The chemical problem at this site is to satisfy an exposed strand, with backbone groups available for hydrogen bonding, while accommodating a basic helix, an acidic loop and scattered hydrophobic side chains. The target is a DUF4258 domain-containing protein, and the binder is a nanobody.

Target sequence: MIIKNIKLAVEMNQIIVSRHAKEEAEADNLRLEEILNSVSNGEIIENYDDDKPYPSCLIYGDNKKQEPIHSVWAYNEDTGYAVLITVYRPSPEKWINWRTRRKTT

Starting nanobody: EVQLVESGGGVVQPGGSLRLSCAASGFPFSRFAMYWYRQAAGIERELIAYISIKGKTSYVDSVKGRFTISRDNSENTMYLQMNSLRAEDTGLYYCARPKPIIIGGDPHDLGFYHWGQGTLVTVSS

The two are predicted to dock like this:
Amino acid sequence: MIIKNIKLAVEMNQIIVSRHAKEEAEADNLRLEEILNSVSNGEIIENYDDDKPYPSCLIYGDNKKQEPIHSVWAYNEDTGYAVLITVYRPSPEKWINWRTRRKTT
Amino acid sequence: EVQLVESGGGVVQPGGSLRLSCAASGFPFSRFAMYWYRQAAGIERELIAYISIKGKTSYVDSVKGRFTISRDNSENTMYLQMNSLRAEDTGLYYCARPKPIIIGGDPHDLGFYHWGQGTLVTVSS
């Protein structure tokens, strides 16, 4: 399953942080270490099977301070690298239990 | 601690063959896709072949059908079999491994690889 591969890639330090993800992490004061910790104990909450060049998924997990982090990842099966596409601190105005999108009418 | 040591280069006539080796140490070799690059004088290094962690191979058009990349994970070694060599194949041949963590860049950028010192291949009449 893709989550197992992403977690293994994180454990092995086979990680690509996109320019966009770097910028988003800086904007939200997220260090790479806490992002990776949130993935190691995280779960997939959405799949984006149509993303190119590889499918991606949204992972929810907590950092060591138990703060929620959302990160979008792809996995390259040929290289064994996980690609961090974007990351942010989820807003409770947009997310129920950090997992389900709130509907706005 | 990470070491990539290329060998097997030399002088060969057009149409000849050479087998290059890349001995790897200091990292879990089987967990990394591995790459061969070459550099002719006055030109930037160019990718010529790669081999995935599962053994899937890819080649640029100019070497396809003539070069074969392979790996032996039990010996921590990657190979490049070069057949039907041409003068245009002359250059310094490098094996490469991606850096473990790549931040804020194109993964194909030359700055995101750990390199060996290279082995020289000269194809001359």

All structures here are modeled and all binding outcomes predicted, with nothing measured. Numbering is sequential along each chain, without an antibody scheme.

Initially, CDR3 pairs with the target strand at Ile15 and Val17, CDR1 lies against target Gln14, and CDR2 meets the target loop from Glu77 to Thr79. Each variant is made from the best design so far, called the parent.

## Variant 1: positions 98 and 101

With proline 98 to isoleucine and isoleucine 101 to asparagine, the binder's predicted hold loosens sharply. In the parent, these CDR3 residues rest against target Tyr81 and Asn13, respectively. The variant has no reliable placement, so its contacts are unknown.

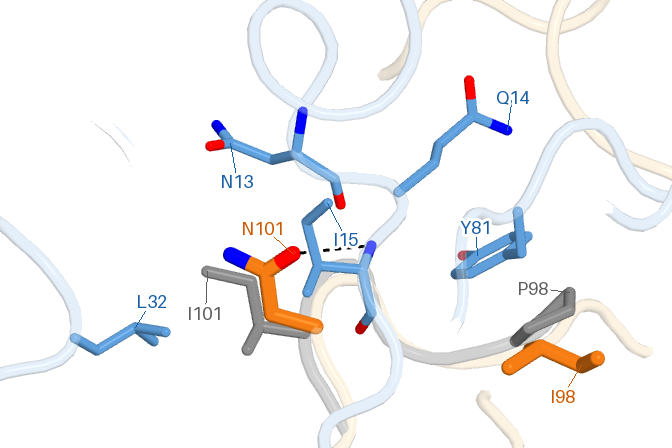
Proline 98 to isoleucine and isoleucine 101 to asparagine near target Asn13 and Tyr81, with old side chains gray, new ones orange and target residues blue. In every panel, a dashed line is a polar contact in that particular model; the text counts only contacts that most of the models share.

## Variant 2: positions 33 and 56

Relative to the parent, alanine 33 to lysine with lysine 56 to arginine is predicted to disfavor complex formation. CDR1 position 33 still touches target Thr79, and CDR2 position 56 keeps its salt bridge to target Asp78. The contacts don't explain the decline.

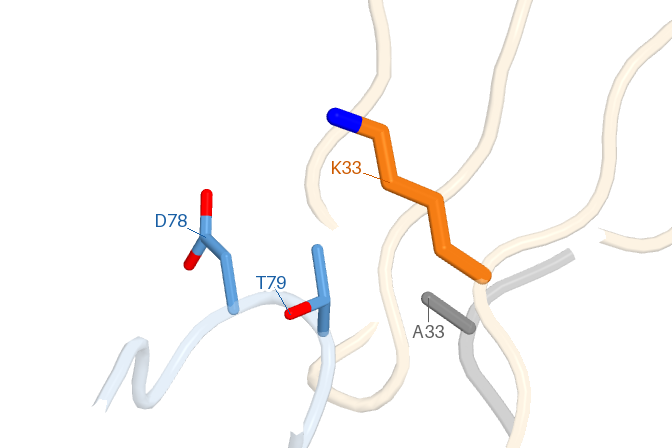
Alanine 33 to lysine beside target Asp78 and Thr79.

## Variant 3: position 100

Proline 100 to phenylalanine is worth a look, because it impairs predicted binding. This CDR3 proline contacts target Asn13 and pairs its backbone with target Ile15. The variant cannot be placed confidently, so perhaps this version of the loop depends on proline's rigidity.

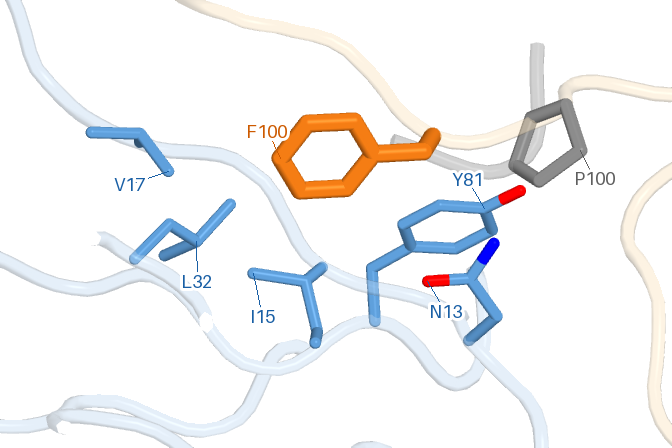
Proline 100 to phenylalanine near target Asn13, Ile15 and Tyr81.

## Variant 4: positions 33 and 101

With alanine 33 to leucine and isoleucine 101 to tyrosine, modeled engagement fades badly. Both swaps add bulk at existing contacts, against target Thr79 and Asn13. Crowding is plausible, but there is no dependable complex to inspect.

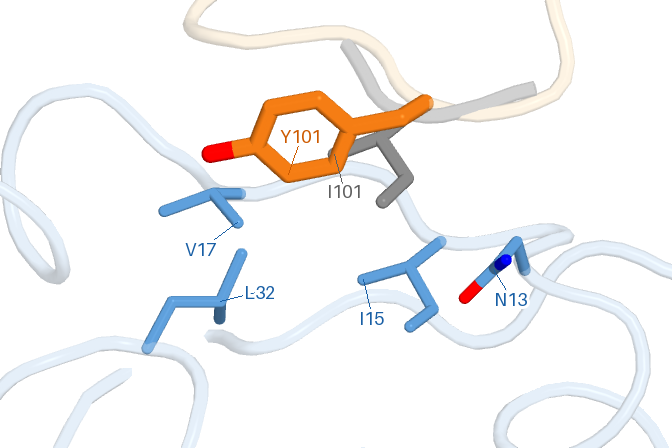
Isoleucine 101 to tyrosine near target Asn13, Ile15 and Leu32.

## Variant 5: positions 104 and 105

With glycine 104 to aspartate and glycine 105 to tyrosine, predicted binding surpasses the parent's. In CDR3, Asp104 keeps the backbone pairing with target Val17 and adds salt bridges to Arg19 and Lys22 on the target helix. Tyr105 lies against target Ile16, whereas glycine only grazed the surface. Binder Ile101 also gains contact with target Ile15. Charge matching and added packing could both contribute, and both swaps carry forward.

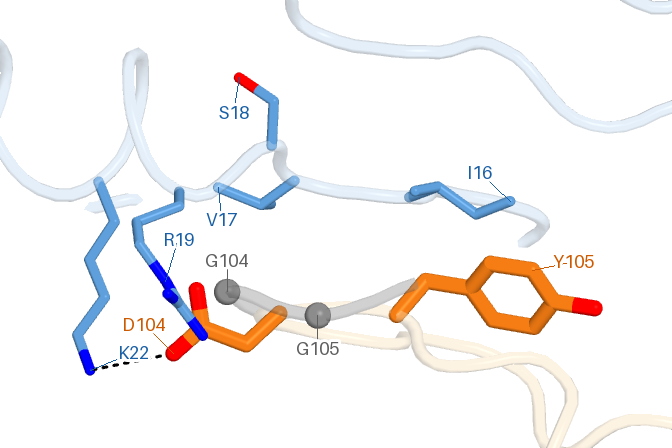
Glycine 104 to aspartate and glycine 105 to tyrosine near target Ile16, Arg19 and Lys22.

## Variant 6: position 53

Modeling isoleucine 53 to tyrosine suggests poorer binding. The CDR2 tyrosine spreads across target Glu77 through Gly80 and hydrogen bonds to target Tyr75, but loses isoleucine's backbone bond to target Asp78. That bond may matter more than the added surface.

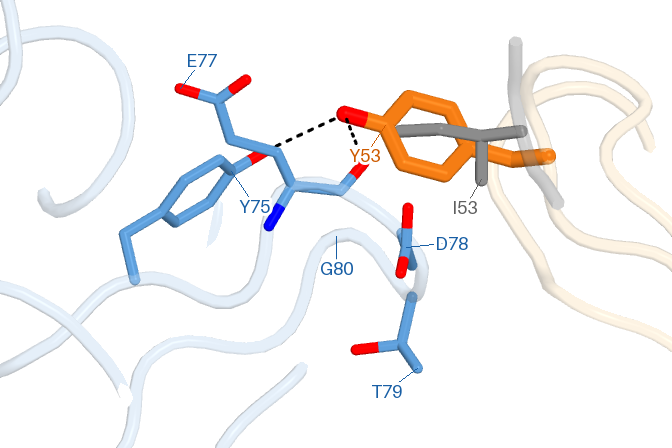
Isoleucine 53 to tyrosine beside target Tyr75 and Asp78.

## Variant 7: position 100

With proline 100 to phenylalanine on the current parent, the predicted hold tightens. Phe100 still contacts target Asn13, though its backbone bond to target Ile15 is absent here. Neighboring Ile101 gains a backbone bond to target Asn13, and binder Ile53 gains packing against target Asp78.

This swap hurt in variant 3, so Asp104 and Tyr105 may secure the loop enough to make proline dispensable. Phe100 is kept.

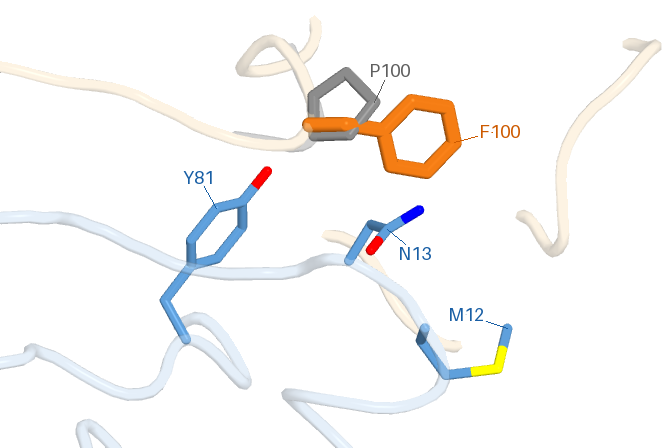
Proline 100 to phenylalanine near target Met12, Asn13 and Tyr81.

## Variant 8: position 100

Relative to the parent, phenylalanine 100 to glycine is predicted to disfavor the complex. Glycine recovers the backbone bond to target Ile15, but target Asn13 loses both the ring's packing and its bond to binder Ile101. Glycine may also leave the loop too flexible.

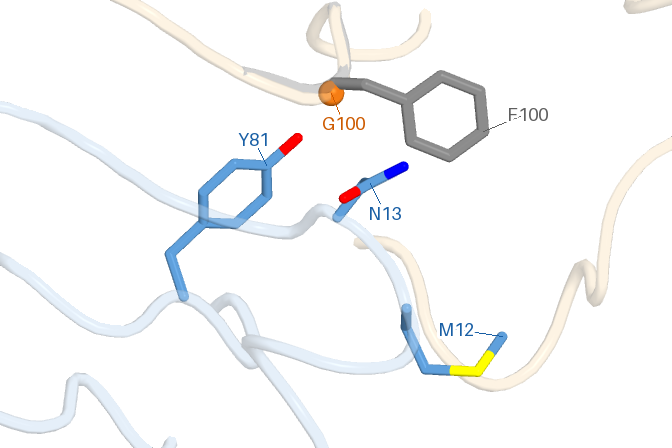
Phenylalanine 100 to glycine near target Met12 and Asn13.

## Variant 9: positions 56 and 98

Lysine 56 to glutamine with proline 98 to aspartate deserves a look, because it severely impairs predicted binding. One swap removes the charge paired with target Asp78, and the other puts a carboxylate where proline met target Tyr81. Either could be costly, and no trustworthy pose emerges.

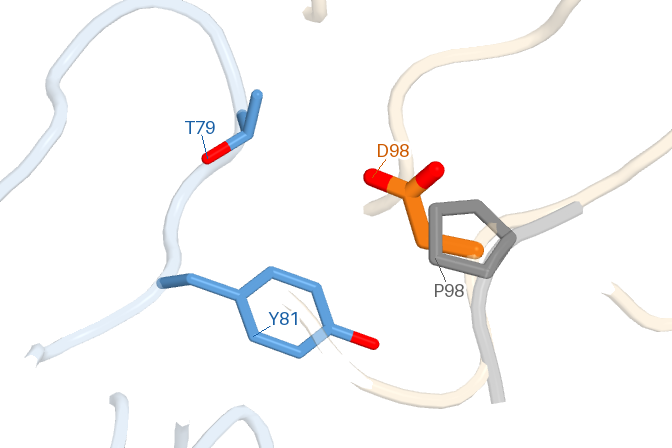
Proline 98 to aspartate, laid onto the parent's pose, near target Thr79 and Tyr81.

## Variant 10: positions 53 and 104

With isoleucine 53 to threonine and aspartate 104 to glutamate, engagement is expected to fade sharply. Thr53 keeps the backbone bond to target Asp78 and adds a hydrogen bond to target Glu77's backbone. Glu104 forms salt bridges with target Arg19 and Lys22, while this parent's aspartate reaches only Arg19. These reasonable contacts leave the loss unexplained.

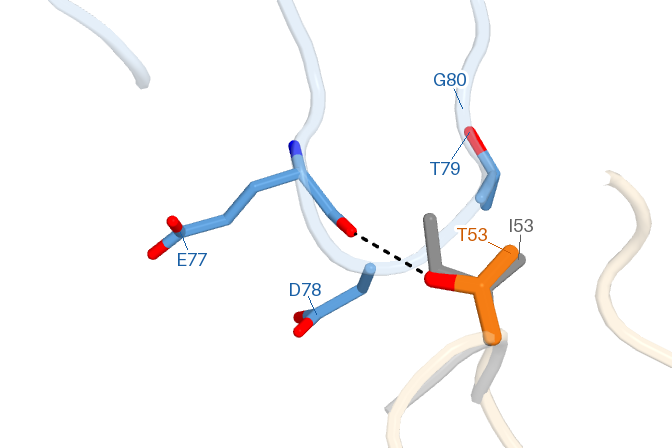
Isoleucine 53 to threonine beside target Glu77, Asp78 and Thr79.

## Variant 11: positions 32 and 101

With phenylalanine 32 to leucine and isoleucine 101 to threonine, predicted binding trails the parent's by far. Binder Phe32 in CDR1 had contacted target Gln14 and Tyr81, while Ile101 lay against target Asn13, Ile15 and Leu32. Threonine may be too small and polar for that largely greasy patch, though the new pose is uncertain and neither swap is isolated.

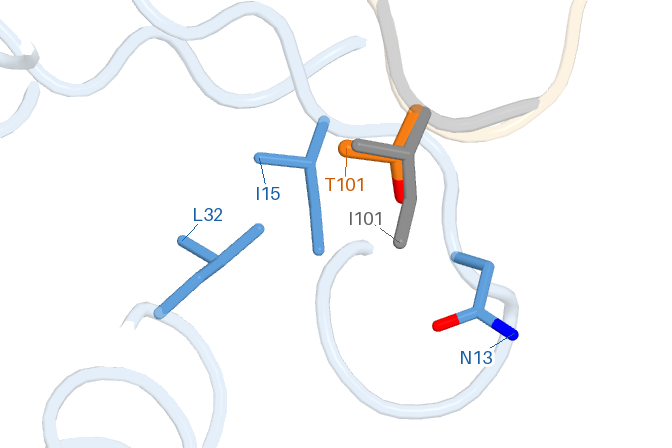
Isoleucine 101 to threonine near target Asn13, Ile15 and Leu32.

## Variant 12: positions 103 and 104

Modeling isoleucine 103 to valine with aspartate 104 to phenylalanine suggests much poorer binding. Val103 preserves contact with target Val17 and Lys22. Phe104 keeps the backbone pairing but cannot form a salt bridge with target Arg19, which may explain part of the drop.

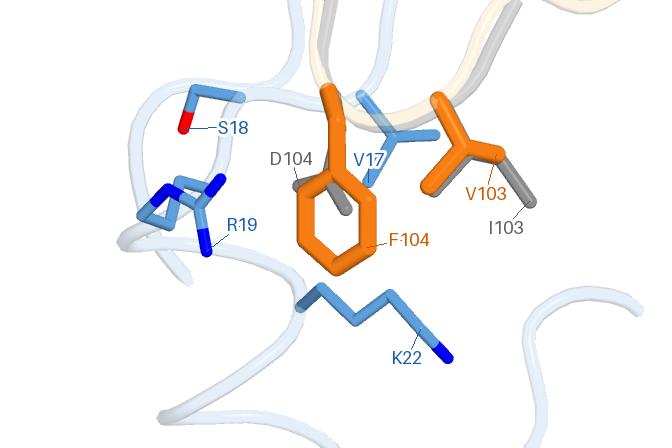
Isoleucine 103 to valine and aspartate 104 to phenylalanine near target Val17, Arg19 and Lys22.

## Variant 13: positions 28 and 102

With proline 28 to aspartate and isoleucine 102 to valine, the computed hold loosens. CDR1 position 28 lets go of target Met12. The shorter Val102 stays paired with the target strand but no longer reaches its Ile16 side chain. Either loss of hydrophobic contact could be responsible.

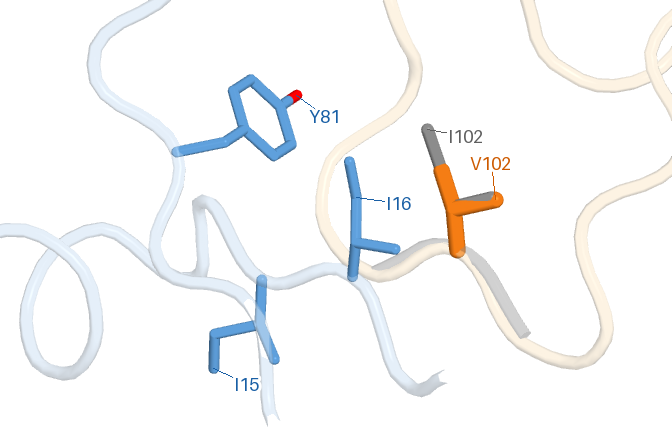
Isoleucine 102 to valine beside target Ile15 and Ile16.

## Variant 14: positions 53 and 105

Relative to the parent, isoleucine 53 to glutamine with tyrosine 105 to valine strongly disfavors the modeled complex. Ile53 had gripped target Asp78 and Thr79, whereas Tyr105 only brushed target Ile16 and Val17 in this parent. The variant finds no convincing position, and the swaps' effects can't be separated.

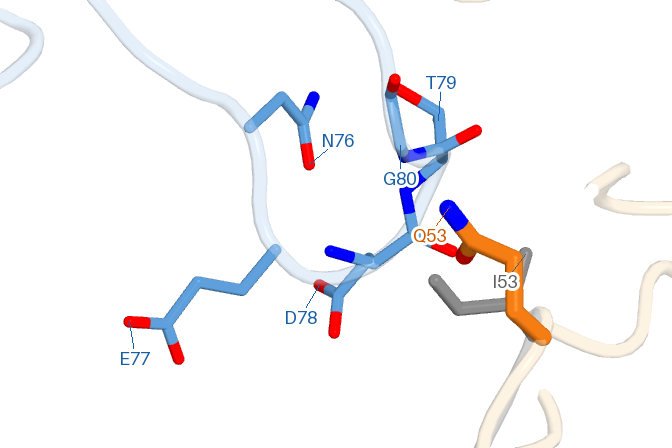
Isoleucine 53 to glutamine, laid onto the parent's pose, near target Asp78 and Thr79.

## Variant 15: position 104

Aspartate 104 to phenylalanine alone is worth a look, because it impairs predicted binding. The ring lies against target Arg19 and Lys22, and the backbone bond to target Val17 survives, but the salt bridge goes. Packing apparently cannot replace charge here. The decline is smaller than in variant 12, suggesting that Val103 added harm there.

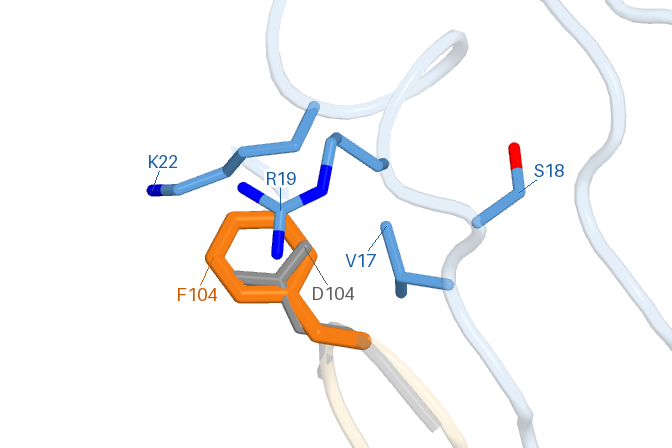
Aspartate 104 to phenylalanine beside target Arg19 and Lys22.

## Variant 16: positions 101 and 102

With isoleucine 101 to histidine and isoleucine 102 to methionine, predicted engagement fades steeply. Both isoleucines had made backbone bonds along target Asn13 to Val17. Beta-branched residues favor an extended backbone, so replacing them may disrupt that pairing, but the pose is too uncertain to tell.

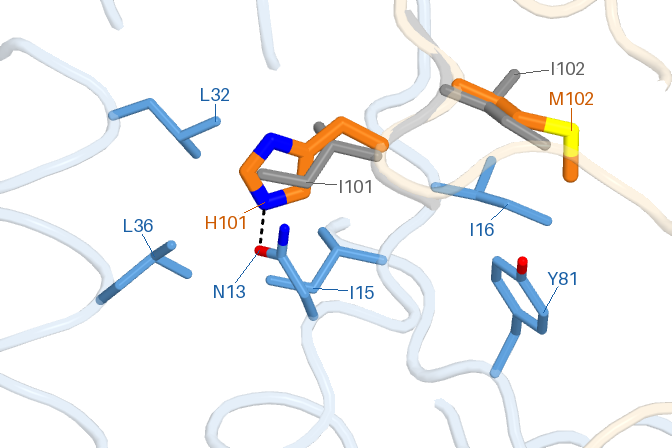
Isoleucine 101 to histidine and isoleucine 102 to methionine near target Ile15, Ile16 and Leu32.

## Variant 17: positions 32 and 110

With phenylalanine 32 to serine and leucine 110 to proline, predicted binding surpasses the parent's. Ser32 leaves target Tyr81 and only skims target Gln14, which also loses some contact with binder Arg31. However, binder Arg97 and the Pro98 backbone gain hydrogen bonds to Tyr81, perhaps because removing the ring makes room. CDR3 position 110 has no lasting target contact either way, though proline might shape the loop. Both swaps carry forward.

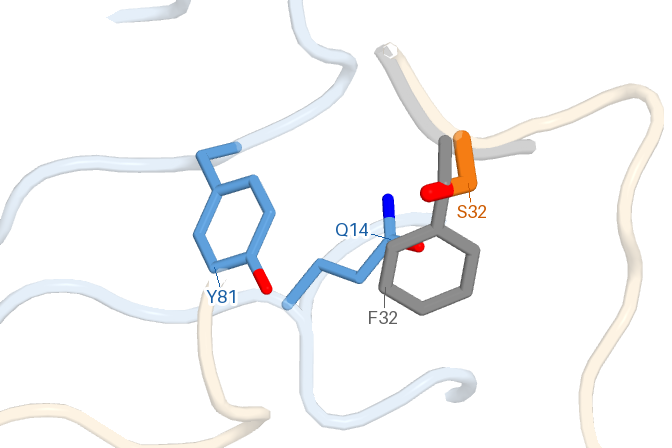
Phenylalanine 32 to serine near target Gln14 and Tyr81.

## Variant 18: positions 32 and 102

Modeling serine 32 to glutamine with isoleucine 102 to leucine suggests poorer binding. Gln32 hydrogen bonds to target Gln14, and Leu102 adds target Tyr81 to its strand contacts. Binder Ile101, however, loses its backbone bond to target Asn13, which may outweigh those gains.

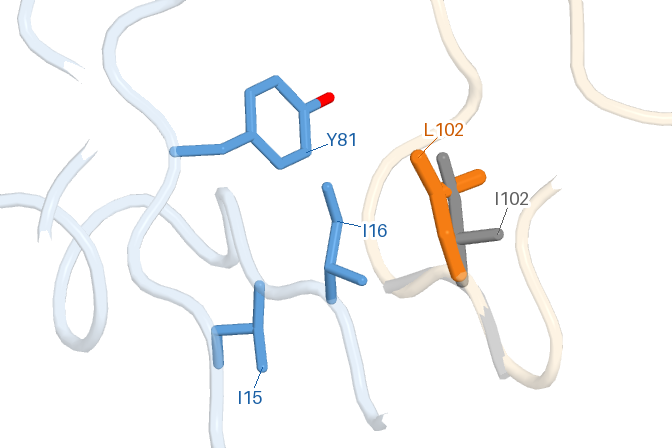
Isoleucine 102 to leucine beside target Ile16 and Tyr81.

## Variant 19: positions 99 and 100

With lysine 99 to arginine and phenylalanine 100 to proline, the predicted hold loosens greatly. Arg99 retains the backbone bond to target Tyr81. Pro100 still touches target Asn13 but lacks the bond to target Ile15 that Phe100 makes in this parent, and binder Arg97 loses its bond to Tyr81. The pair may distort this stretch of CDR3.

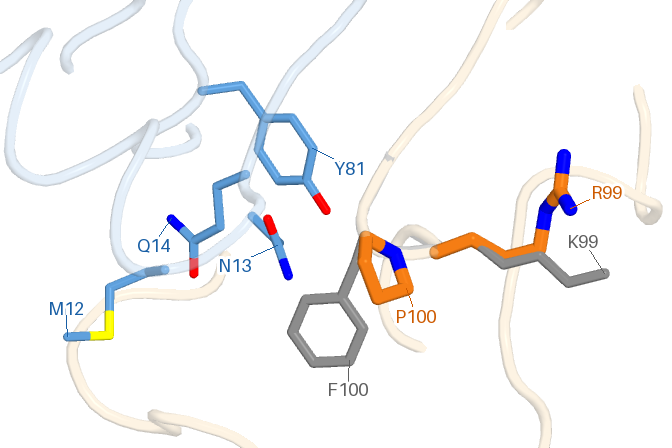
Lysine 99 to arginine and phenylalanine 100 to proline near target Asn13 and Tyr81.

## What this target wants

The best design is variant 17, predicted to bind far better than the start. It carries Ser32, Phe100, Asp104, Tyr105 and Pro110.

Final sequence: EVQLVESGGGVVQPGGSLRLSCAASGFPFSRSAMYWYRQAAGIERELIAYISIKGKTSYVDSVKGRFTISRDNSENTMYLQMNSLRAEDTGLYYCARPKFIIIDYDPHDPGFYHWGQGTLVTVSS

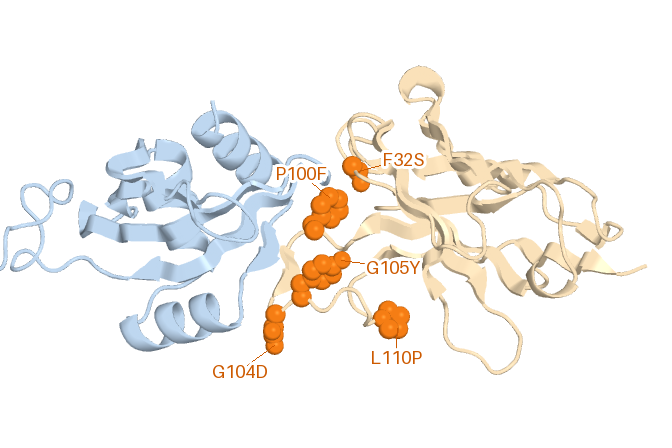
The final complex, with the target pale blue, the binder pale orange and side chains that differ from the start as orange spheres.

The predictions favor a CDR3 whose positions 100 to 104 pair backbones with target Asn13, Ile15 and Val17. Isoleucines at 101 to 103 supply hydrophobic packing, and aspartate at 104 matches target Arg19. Phenylalanine is preferred at 100 once Asp104 and Tyr105 are present.

Around that core, they favor Ile53 and a positive Lys56 at the target's acidic loop, plus Arg97, Pro98 and Lys99 bonding to target Tyr81. A small serine at binder position 32 does well, though it was only tested with Pro110.

They argue against an aromatic ring at binder position 53 or 104, and against glycine at 100. Enlarging Ala33 or replacing Pro98 or the CDR3 isoleucines also looks risky, although that evidence comes from paired swaps. Extra contacts often fail to improve predicted binding, so check first that a swap preserves the backbone pairing and the charge match.